The target was adenosylmethionine decarboxylase.

Target sequence: MEIKGQHAILDAWLAEWPGDDAILAACERAIDASGMHVECSTVKRFEPSGVTAVWILSESHFTVHTYPEHAYLSVDCYTCGTEGDPGAAIAALRELLSIKWLKYSLNSRGVLPERMHGPRSRPASALEA

Starting minibinder sequence: GNPHILYKPFKDDKAAKEFYRLVLKYARKHGVSNYTLYSWKKGKDYYVKIISKEPLDEVEKDVMKEFKEWEEEEKKKSQ

Here is the predicted structure of the unmutated complex.
């Protein structure tokens, strides 16, 4: 069985902060645009501000953390299949929010490394002519 | 190896948004992952940049084709 995970990571600095509830609403619309289906969700609100919200999806999860004092939010979204489109969610967020600066990464998960990385990786093989 | 890069400036946010959307669309279509996509404004210009560990040549081809079609349709709307 192949592992087909993808991890979508977003950093977004907004030009204007619309409030945490507006962020949560935008996230729900973005998930809907992605074709991913929400099974349940939870929200933790912090004092004096900021929220963490998690949506459990049929295919995995979508999480947002807000930092209103920095006009910043982070999202991570893991998918374990090919049905949802996390890129569509991010495109929707870009349409819905006033983004000043945005960094989005999509990374494969569950792929065995082809070579070891680290300070003591195997030396390069000697090549013979 | 060396990263594969596609980078484009725009004079308005509408074009940058469409280009950004098309990059995501065609990266998915061609099964490209392991990339980072940036979008930002500096001065009056808007920028989109993708850096990928995987080749982007088919993505770029499709994006540029559909983006040019979108640009032509936008010109018709402004007449």
């Amino acid at each position: 069985m192949e592992i087909k995970g993808q991890h979508a990571i977003l950093d977004a600095w907004l030009a204007e902060w619309p409030g945490d509830d507006a962020i949560l609403a935008a996230c729900e619309r973005a998930i809907d645009a992605s074709g991913m289906h929400v099974e349940c969700s939870t929200v933790k609100r912090f004092e004096p501000s900021g929220v963490t919200a998690v949506w459990i999806l049929s295919e995995s999860h979508f999480t947002v953390h807000t930092y209103p004092e920095h006009a910043y939010l982070s999202v991570d979204c893991y998918t374990c299949g090919t049905e949802g489109d996390p890129g569509a969610a991010i495109a929707a967020l870009r349409e819905l929010l006033s983004i000043k600066w945005l960094k989005y990464s999509l990374n494969s998960r569950g792929v065995l490394p082809e070579r070891m990385h680290g300070p003591r990786s195997r030396p390069a093989s000697a090549l013979e002519a | 190896g060396n990263p594969h890069i596609l980078y484009k400036p725009f004079k308005d946010d509408k074009a940058a948004k469409e280009f950004y959307r098309l990059v995501l669309k065609y990266a998915r279509k061609h099964g490209v992952s392991n990339y980072t996509l940036y979008s930002w404004k500096k001065g009056k210009d808007y920028y989109v940049k993708i850096i990928s560990k995987e080749p982007l040549d088919e993505v770029e081809k499709d994006v540029m084709k559909e983006f040019k079609e979108w640009e032509e349709e936008e010109k018709k709307k402004s007449q």

All structures and binding outcomes described here came from computational prediction, not measurement.

## Variant 1: Tyr38Phe, Lys41Gln

The Tyr38Phe/Lys41Gln variant was predicted to engage the target about as strongly as the parent sequence, here the starting design, and was not kept. On the binder's second strand, Phe38 lay against the target's Trp101 and Lys103 as tyrosine had, suggesting that the hydroxyl added little. Gln41 formed a backbone hydrogen bond with the target's Lys100, which lysine had only grazed.

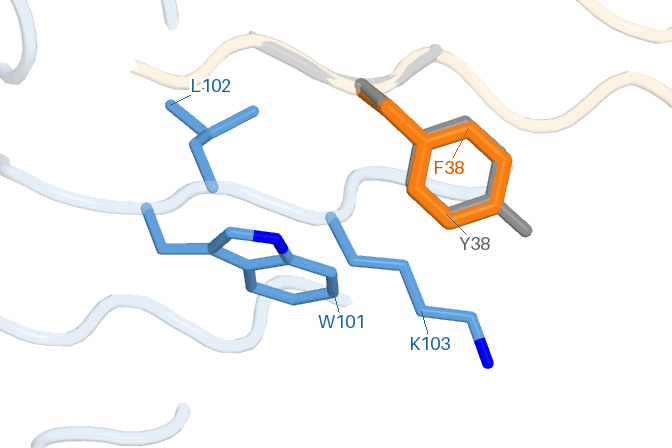
Tyr38Phe beside target Trp101, Leu102 and Lys103, with the old side chain gray, the new one orange and target residues blue. Dashes in these pictures mark polar contacts in a single prediction; the text counts only contacts that most of the models share.

## Variant 2: Arg28Lys, Asn34Ser

The Arg28Lys/Asn34Ser variant was expected to bind less avidly than the parent sequence and was dropped. Arg28, in the binder's first helix, had formed a salt bridge with target Asp85 and hydrogen bonds to the backbone of Thr82 and Gly84; lysine merely rested against Asp85. In the binder's loop, the shorter Ser34 lost asparagine's hydrogen bonds to target Leu106 and Ser108. Either loss could have mattered.

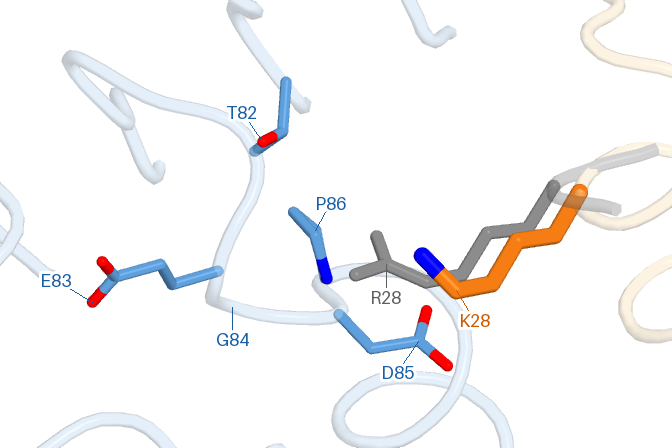
Arg28Lys beside the target loop from Thr82 to Pro86.

## Variant 3: Thr36Trp, Leu37Gln

Thr36Trp and Leu37Gln, placed in the parent sequence, shifted predicted binding sharply downward and were discarded. No reliable bound structure emerged. In the parent, binder Thr36 had hydrogen-bonded to target Ser105, while Leu37 paired backbones with target Tyr104 and packed against it. A bulky ring and a polar amide may each have disturbed this strand pairing.

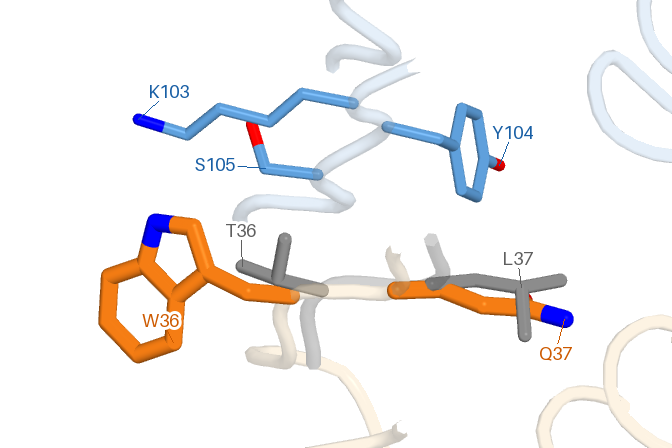
Thr36Trp and Leu37Gln near target Lys103, Tyr104 and Ser105.

## Variant 4: Lys17Arg, Leu24Ile

The Lys17Arg/Leu24Ile variant engaged the target far less strongly in the model than the parent sequence and was set aside. In the binder's helix, Arg17 still held a positive charge close to target Arg94. Ile24 kept leucine's contacts with target Gly87 and Tyr104 but lost Ala91, and binder Tyr20 lost touch with target Ile90. The β-branched isoleucine may have fitted poorly between the helices, though its effect was not isolated.

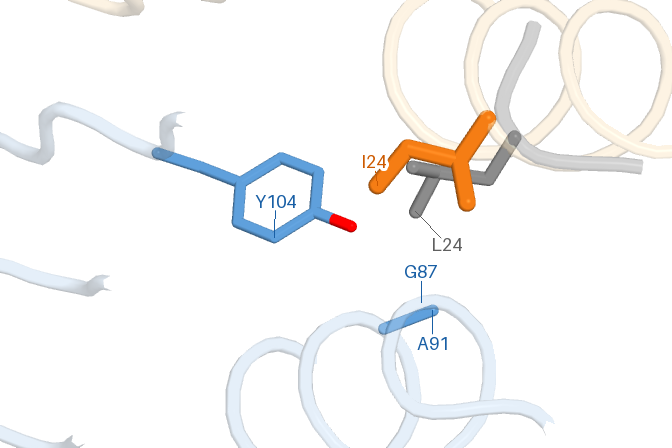
Leu24Ile with target Gly87, Ala91 and Tyr104.

## Variant 5: Tyr20Leu, Arg28Lys, Tyr38Leu

The Tyr20Leu/Arg28Lys/Tyr38Leu variant was predicted to bind far more avidly than the parent sequence and became the new parent. Binder Leu20 packed against target Ala91 and Leu102, whereas tyrosine had touched Ile90, Arg94 and Leu102. Nearby, binder Lys17 gained a salt bridge with target Glu95, binder Arg21 reached Ala91, and binder Leu24 reached Ile90. The smaller leucine perhaps let the helix settle more snugly, but no substitution could be credited alone.

Binder Lys28 still touched target Asp85 and bonded to the Gly84 backbone, without arginine's salt bridge or Thr82 bond. Binder Leu38 kept target Lys103 but lost Trp101. Hydrogen bonds to target Arg94, Ser105 and Leu106 also disappeared.

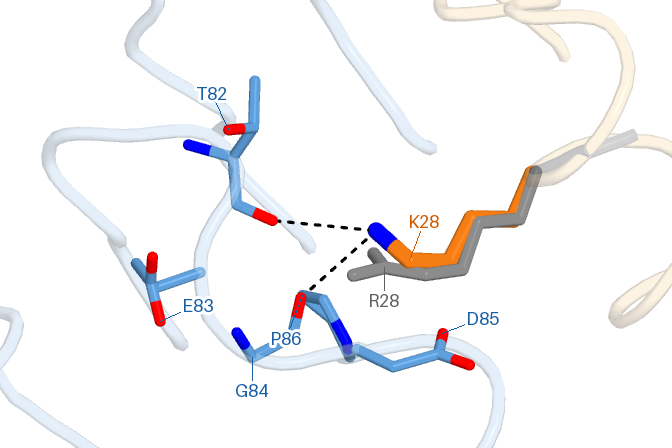
Arg28Lys with target Thr82, Gly84 and Asp85.

## Variant 6: Pro9Glu, Ser39Glu

Pro9Glu and Ser39Glu shifted the parent sequence's computed binding favorably, and both were carried forward. Position 9, on the binder's first strand, made no lasting target contact either way. Glu39 kept serine's backbone pairing with target Leu102 and added packing and a salt bridge with Arg94, the likelier source of the gain. Binder Lys17 no longer crowded that arginine's charge, and binder Thr36 regained its bond to target Ser105.

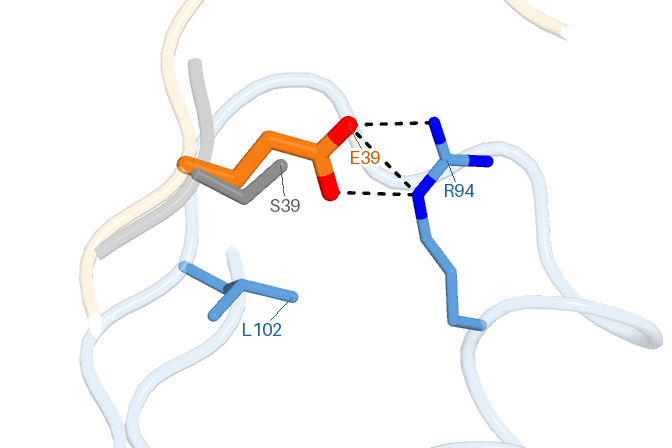
Ser39Glu with target Arg94 and Leu102.

## Variant 7: Arg21Val, Ser33Gly

The Arg21Val/Ser33Gly variant was modelled as engaging the target about as strongly as the parent sequence, which was retained. Binder residue 21 only brushed target Ala91, whether arginine or valine. Gly33, in the binder's loop, lacked serine's hydroxyl but bonded to target Ser108 through its backbone. Neither original side chain seemed essential.

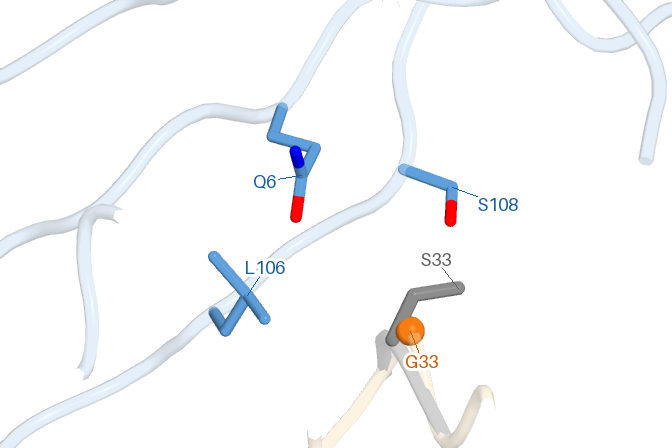
Ser33Gly with target Gln6, Leu106 and Ser108.

## Variant 8: Ser33Lys, Tyr35Glu, Lys41Phe

The Ser33Lys/Tyr35Glu/Lys41Phe variant was expected to bind less avidly than the parent sequence and was not adopted. Binder Lys33 held target Ser108 through its backbone, Glu35 kept tyrosine's contacts with target Tyr104 and Leu106, and Phe41 leaned on target Lys100. These contacts did not explain the decline, although a carboxylate probably suited the greasy Tyr104 and Leu106 surface less well than a ring.

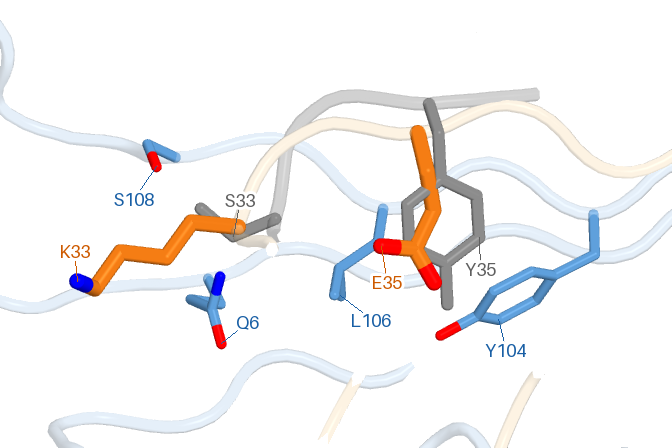
Ser33Lys and Tyr35Glu with target Gln6, Tyr104, Leu106 and Ser108.

## Variant 9: Lys17His, Glu39Leu

In the parent sequence, Lys17His and Glu39Leu caused a large unfavorable shift in predicted binding and were rejected. Both new binder residues kept the earlier packing, but His17 lost the salt bridge to target Glu95, and Leu39 the one to target Arg94. This suggested that complementary charge mattered here, beyond filling space.

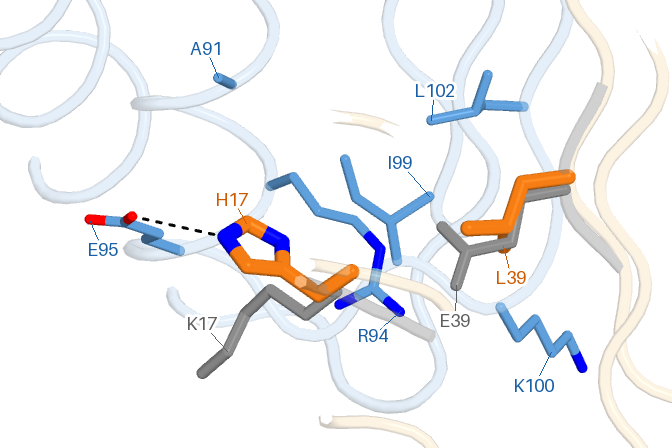
Glu39Leu and Lys17His with target Arg94, Glu95 and Leu102.

## Variant 10: Asp13Met, Ser33Asp, Leu37Arg

The Asp13Met/Ser33Asp/Leu37Arg variant was computed to engage the target far less strongly than the parent sequence and was discarded. Its placement on the target was uncertain. Methionine could not supply the salt bridge from binder Asp13 to target Arg94, and Arg37 put a charge where leucine had packed against target Tyr104. Either was a plausible cause, and Asp33, replacing a serine bonded to target Ser108, could not be excluded.

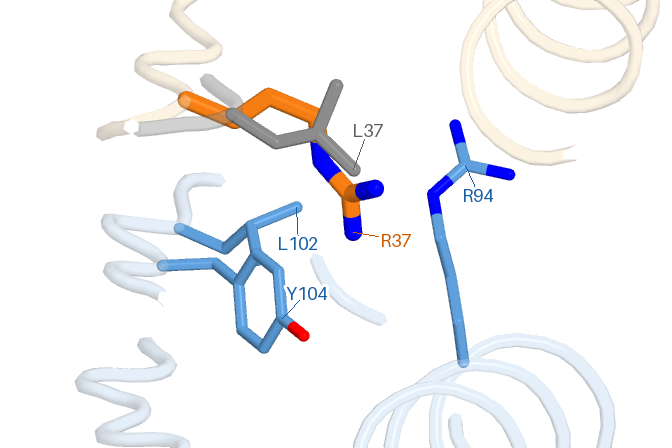
Leu37Arg near target Arg94, Leu102 and Tyr104.

## Variant 11: Asn34Met, Leu37Gln

The Asn34Met/Leu37Gln variant was predicted to bind far less avidly than the parent sequence and was dropped. Again, no dependable complex was obtained. Binder Met34 lacked the amide that had bonded to target Ser108, and Gln37 made the contact with target Tyr104 polar. Sharing Leu37Gln with variant 3 pointed to position 37, without proving it responsible.

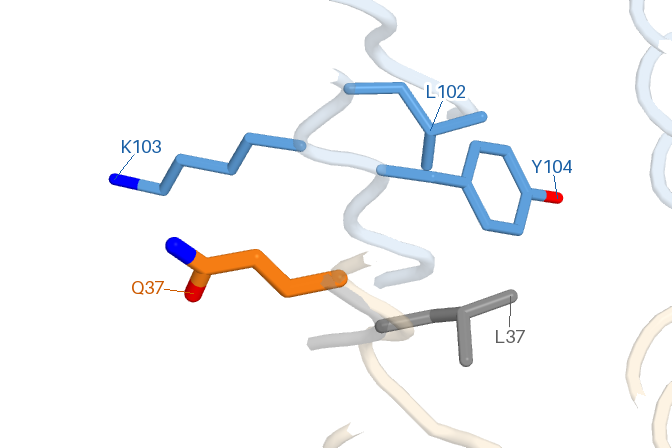
Leu37Gln, with the variant overlaid on the earlier design's pose, near target Leu102, Lys103 and Tyr104.

## Variant 12: Arg21Lys, Tyr35Phe

Arg21Lys and Tyr35Phe left predicted binding about where it was, and the parent sequence stayed in place. Binder Lys21 skimmed target Ala91 as arginine had. Phe35 preserved the packing on target Tyr104 and Leu106 and the backbone bond to Leu106, so the tyrosine hydroxyl appeared dispensable.

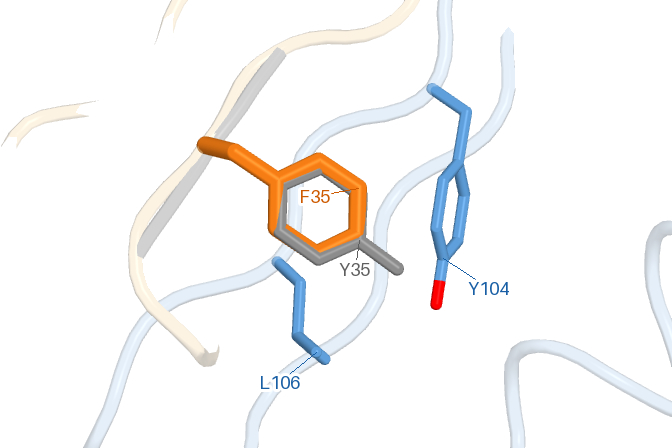
Tyr35Phe with target Tyr104 and Leu106.

## Variant 13: Asp13Lys, Leu37Trp, Glu39Trp

The Asp13Lys/Leu37Trp/Glu39Trp variant engaged the target far less strongly than the parent sequence in the prediction and was not kept. The model could not place it with confidence. Both binder carboxylates that had paired with target Arg94 were gone, one replaced by a positive charge. Trp37, though hydrophobic, may have been too large for leucine's place against target Tyr104.

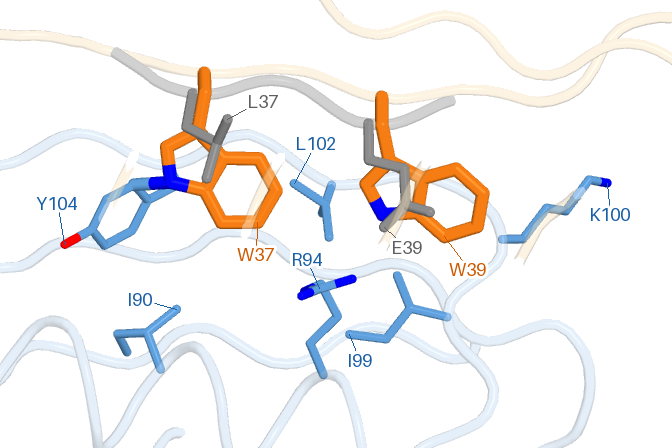
Glu39Trp and Leu37Trp near target Ile90, Arg94, Leu102 and Tyr104.

## Variant 14: Asn34Val, Thr36Ile

The Asn34Val/Thr36Ile variant was expected to bind less avidly than the parent sequence and was set aside. Binder Val34 lost asparagine's hydrogen bonds to target Ser108, and Ile36 still touched target Lys103 but could not bond to Ser105. These target serines seemed to prefer polar partners. Binder Lys28 also lost its bond to target Gly84, while binder Lys41 gained a backbone bond with target Lys100.

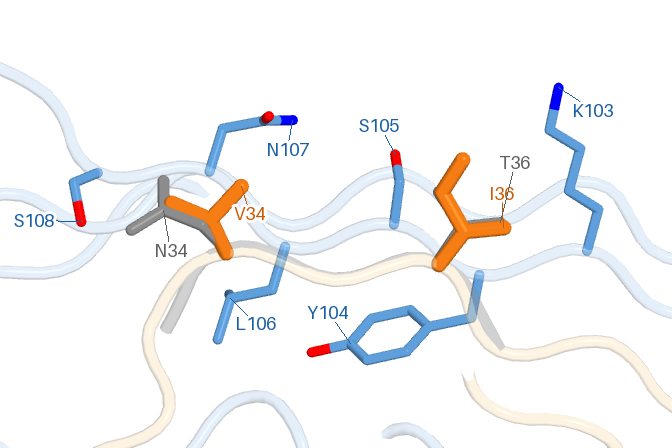
Thr36Ile and Asn34Val along target Lys103 to Ser108.

## Variant 15: Ala16Gly, Lys41Gln

Placing Ala16Gly and Lys41Gln in the parent sequence shifted modelled binding unfavorably, and neither was retained. Binder Gly16 lost alanine's faint contact with target Arg94, while Gln41 again paired backbones with target Lys100. Since Lys41Gln had been tolerated in variant 1, albeit in a different background, glycine's tendency to loosen a helix was the likelier explanation.

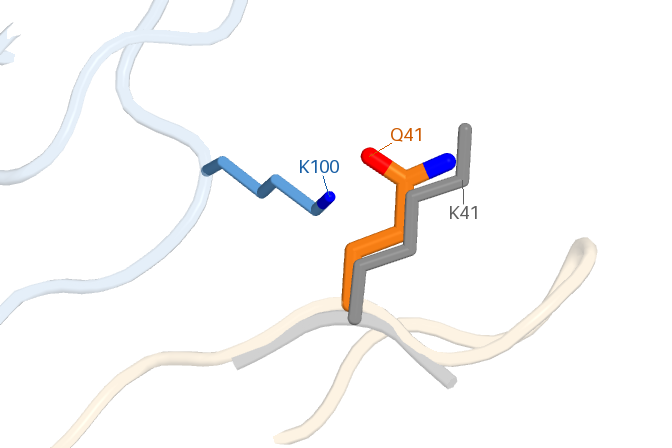
Lys41Gln beside target Lys100.

## Variant 16: Asp13Lys, Asn34Glu, Leu38Lys

The Asp13Lys/Asn34Glu/Leu38Lys variant was predicted to engage the target far less strongly than the parent sequence and was rejected. Binder Lys13 replaced the salt bridge to target Arg94 with a close approach of like charges. Glu34 touched target Asn107 and Ser108 without asparagine's hydrogen bonds, and Lys38 set another positive charge against target Lys103. All three plausibly contributed.

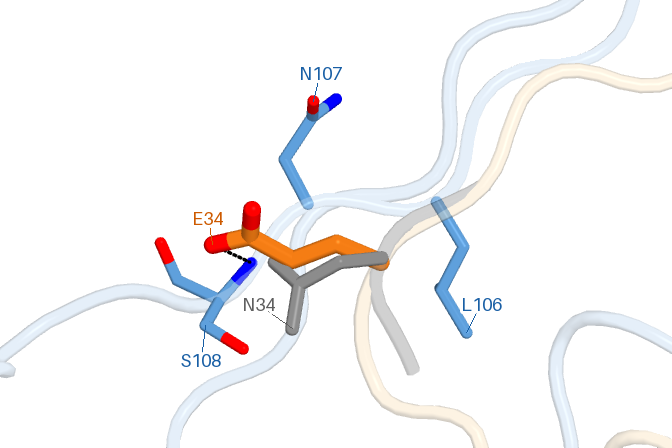
Asn34Glu with target Leu106, Asn107 and Ser108.

## Variant 17: Ala16Phe, Leu38Ile, Glu39Asp

The Ala16Phe/Leu38Ile/Glu39Asp variant was computed to bind far less avidly than the parent sequence and was dropped. Binder Phe16 found no stable target contact, while Ile38 reached target Trp101 as well as Lys103. The shorter Asp39 kept the salt bridge to target Arg94 but no longer packed against it. The bridges from binder Asp13 to Arg94 and binder Lys17 to target Glu95 both vanished, apparently outweighing new backbone contacts near target Lys100.

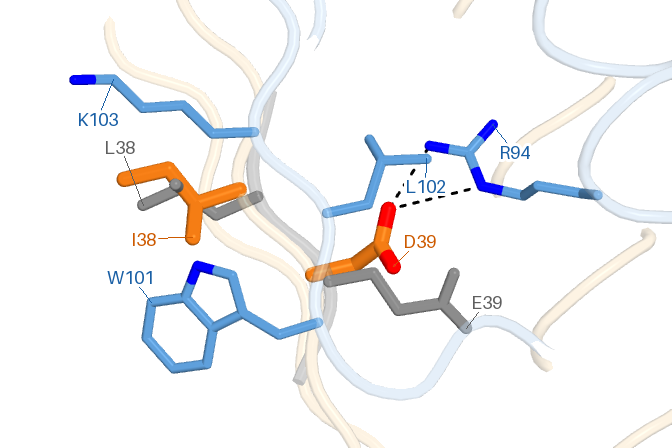
Glu39Asp and Leu38Ile with target Arg94, Trp101, Leu102 and Lys103.

## Variant 18: Leu38Tyr, Lys41Arg

Leu38Tyr and Lys41Arg, placed in the parent sequence, shifted predicted binding favorably and were both kept. The restored binder Tyr38 covered target Trp101 and Lys103, where leucine had reached only Lys103. Arg41 packed against target Lys100, which lysine had scarcely met. Broader packing at this end of the strand may have helped, though the substitutions were not separated.

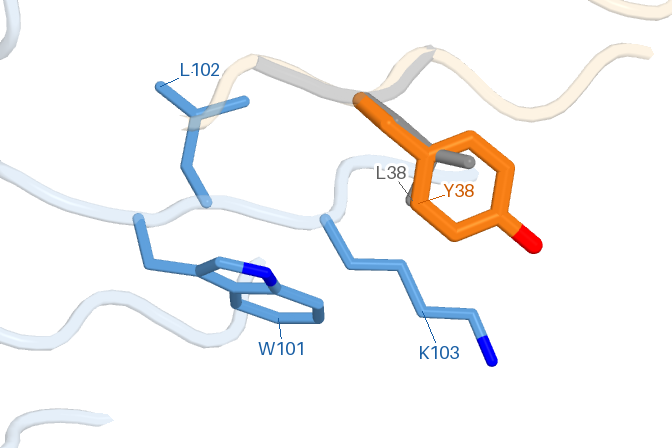
Leu38Tyr with target Trp101, Leu102 and Lys103.

## Final design and target preferences

Variant 18 was the best overall, with a confidently modelled interface and far better predicted binding than the start. It carried Pro9Glu, Tyr20Leu, Arg28Lys, Ser39Glu and Lys41Arg.

Final sequence: GNPHILYKEFKDDKAAKEFLRLVLKYAKKHGVSNYTLYEWRKGKDYYVKIISKEPLDEVEKDVMKEFKEWEEEEKKKSQ

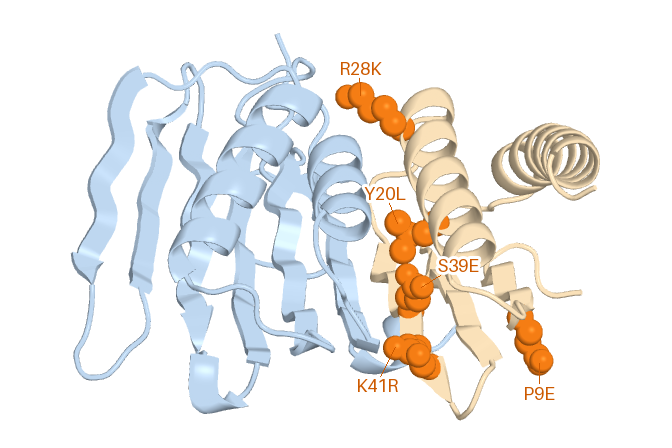
The whole final complex, with the target pale blue, the binder pale orange and side chains differing from the start as orange spheres.

The predictions favored a binder strand paired along target Leu102 to Ser108, with a helix lying over Gly87 to Glu95. The preferred charges were binder Asp13 and Glu39 around target Arg94, and binder Lys17 opposite target Glu95. Leucines at binder positions 20, 24 and 37 suited the hydrophobic patch formed by target Ile90, Ala91, Leu102 and Tyr104. Aromatic rings fitted binder positions 35 and 38, although leucine also served at 38, and polar Asn34 and Thr36 matched the target's serines. Binder positions 21 and 33 tolerated some change, and Lys28 sufficed beside target Asp85.

Although substitutions were always tested in combination, the predictions argued against replacing binder Leu37 with polar or bulky residues, removing the Asn34 amide, putting glycine in the helix, or neutralizing or reversing the binder's acidic residues around target Arg94.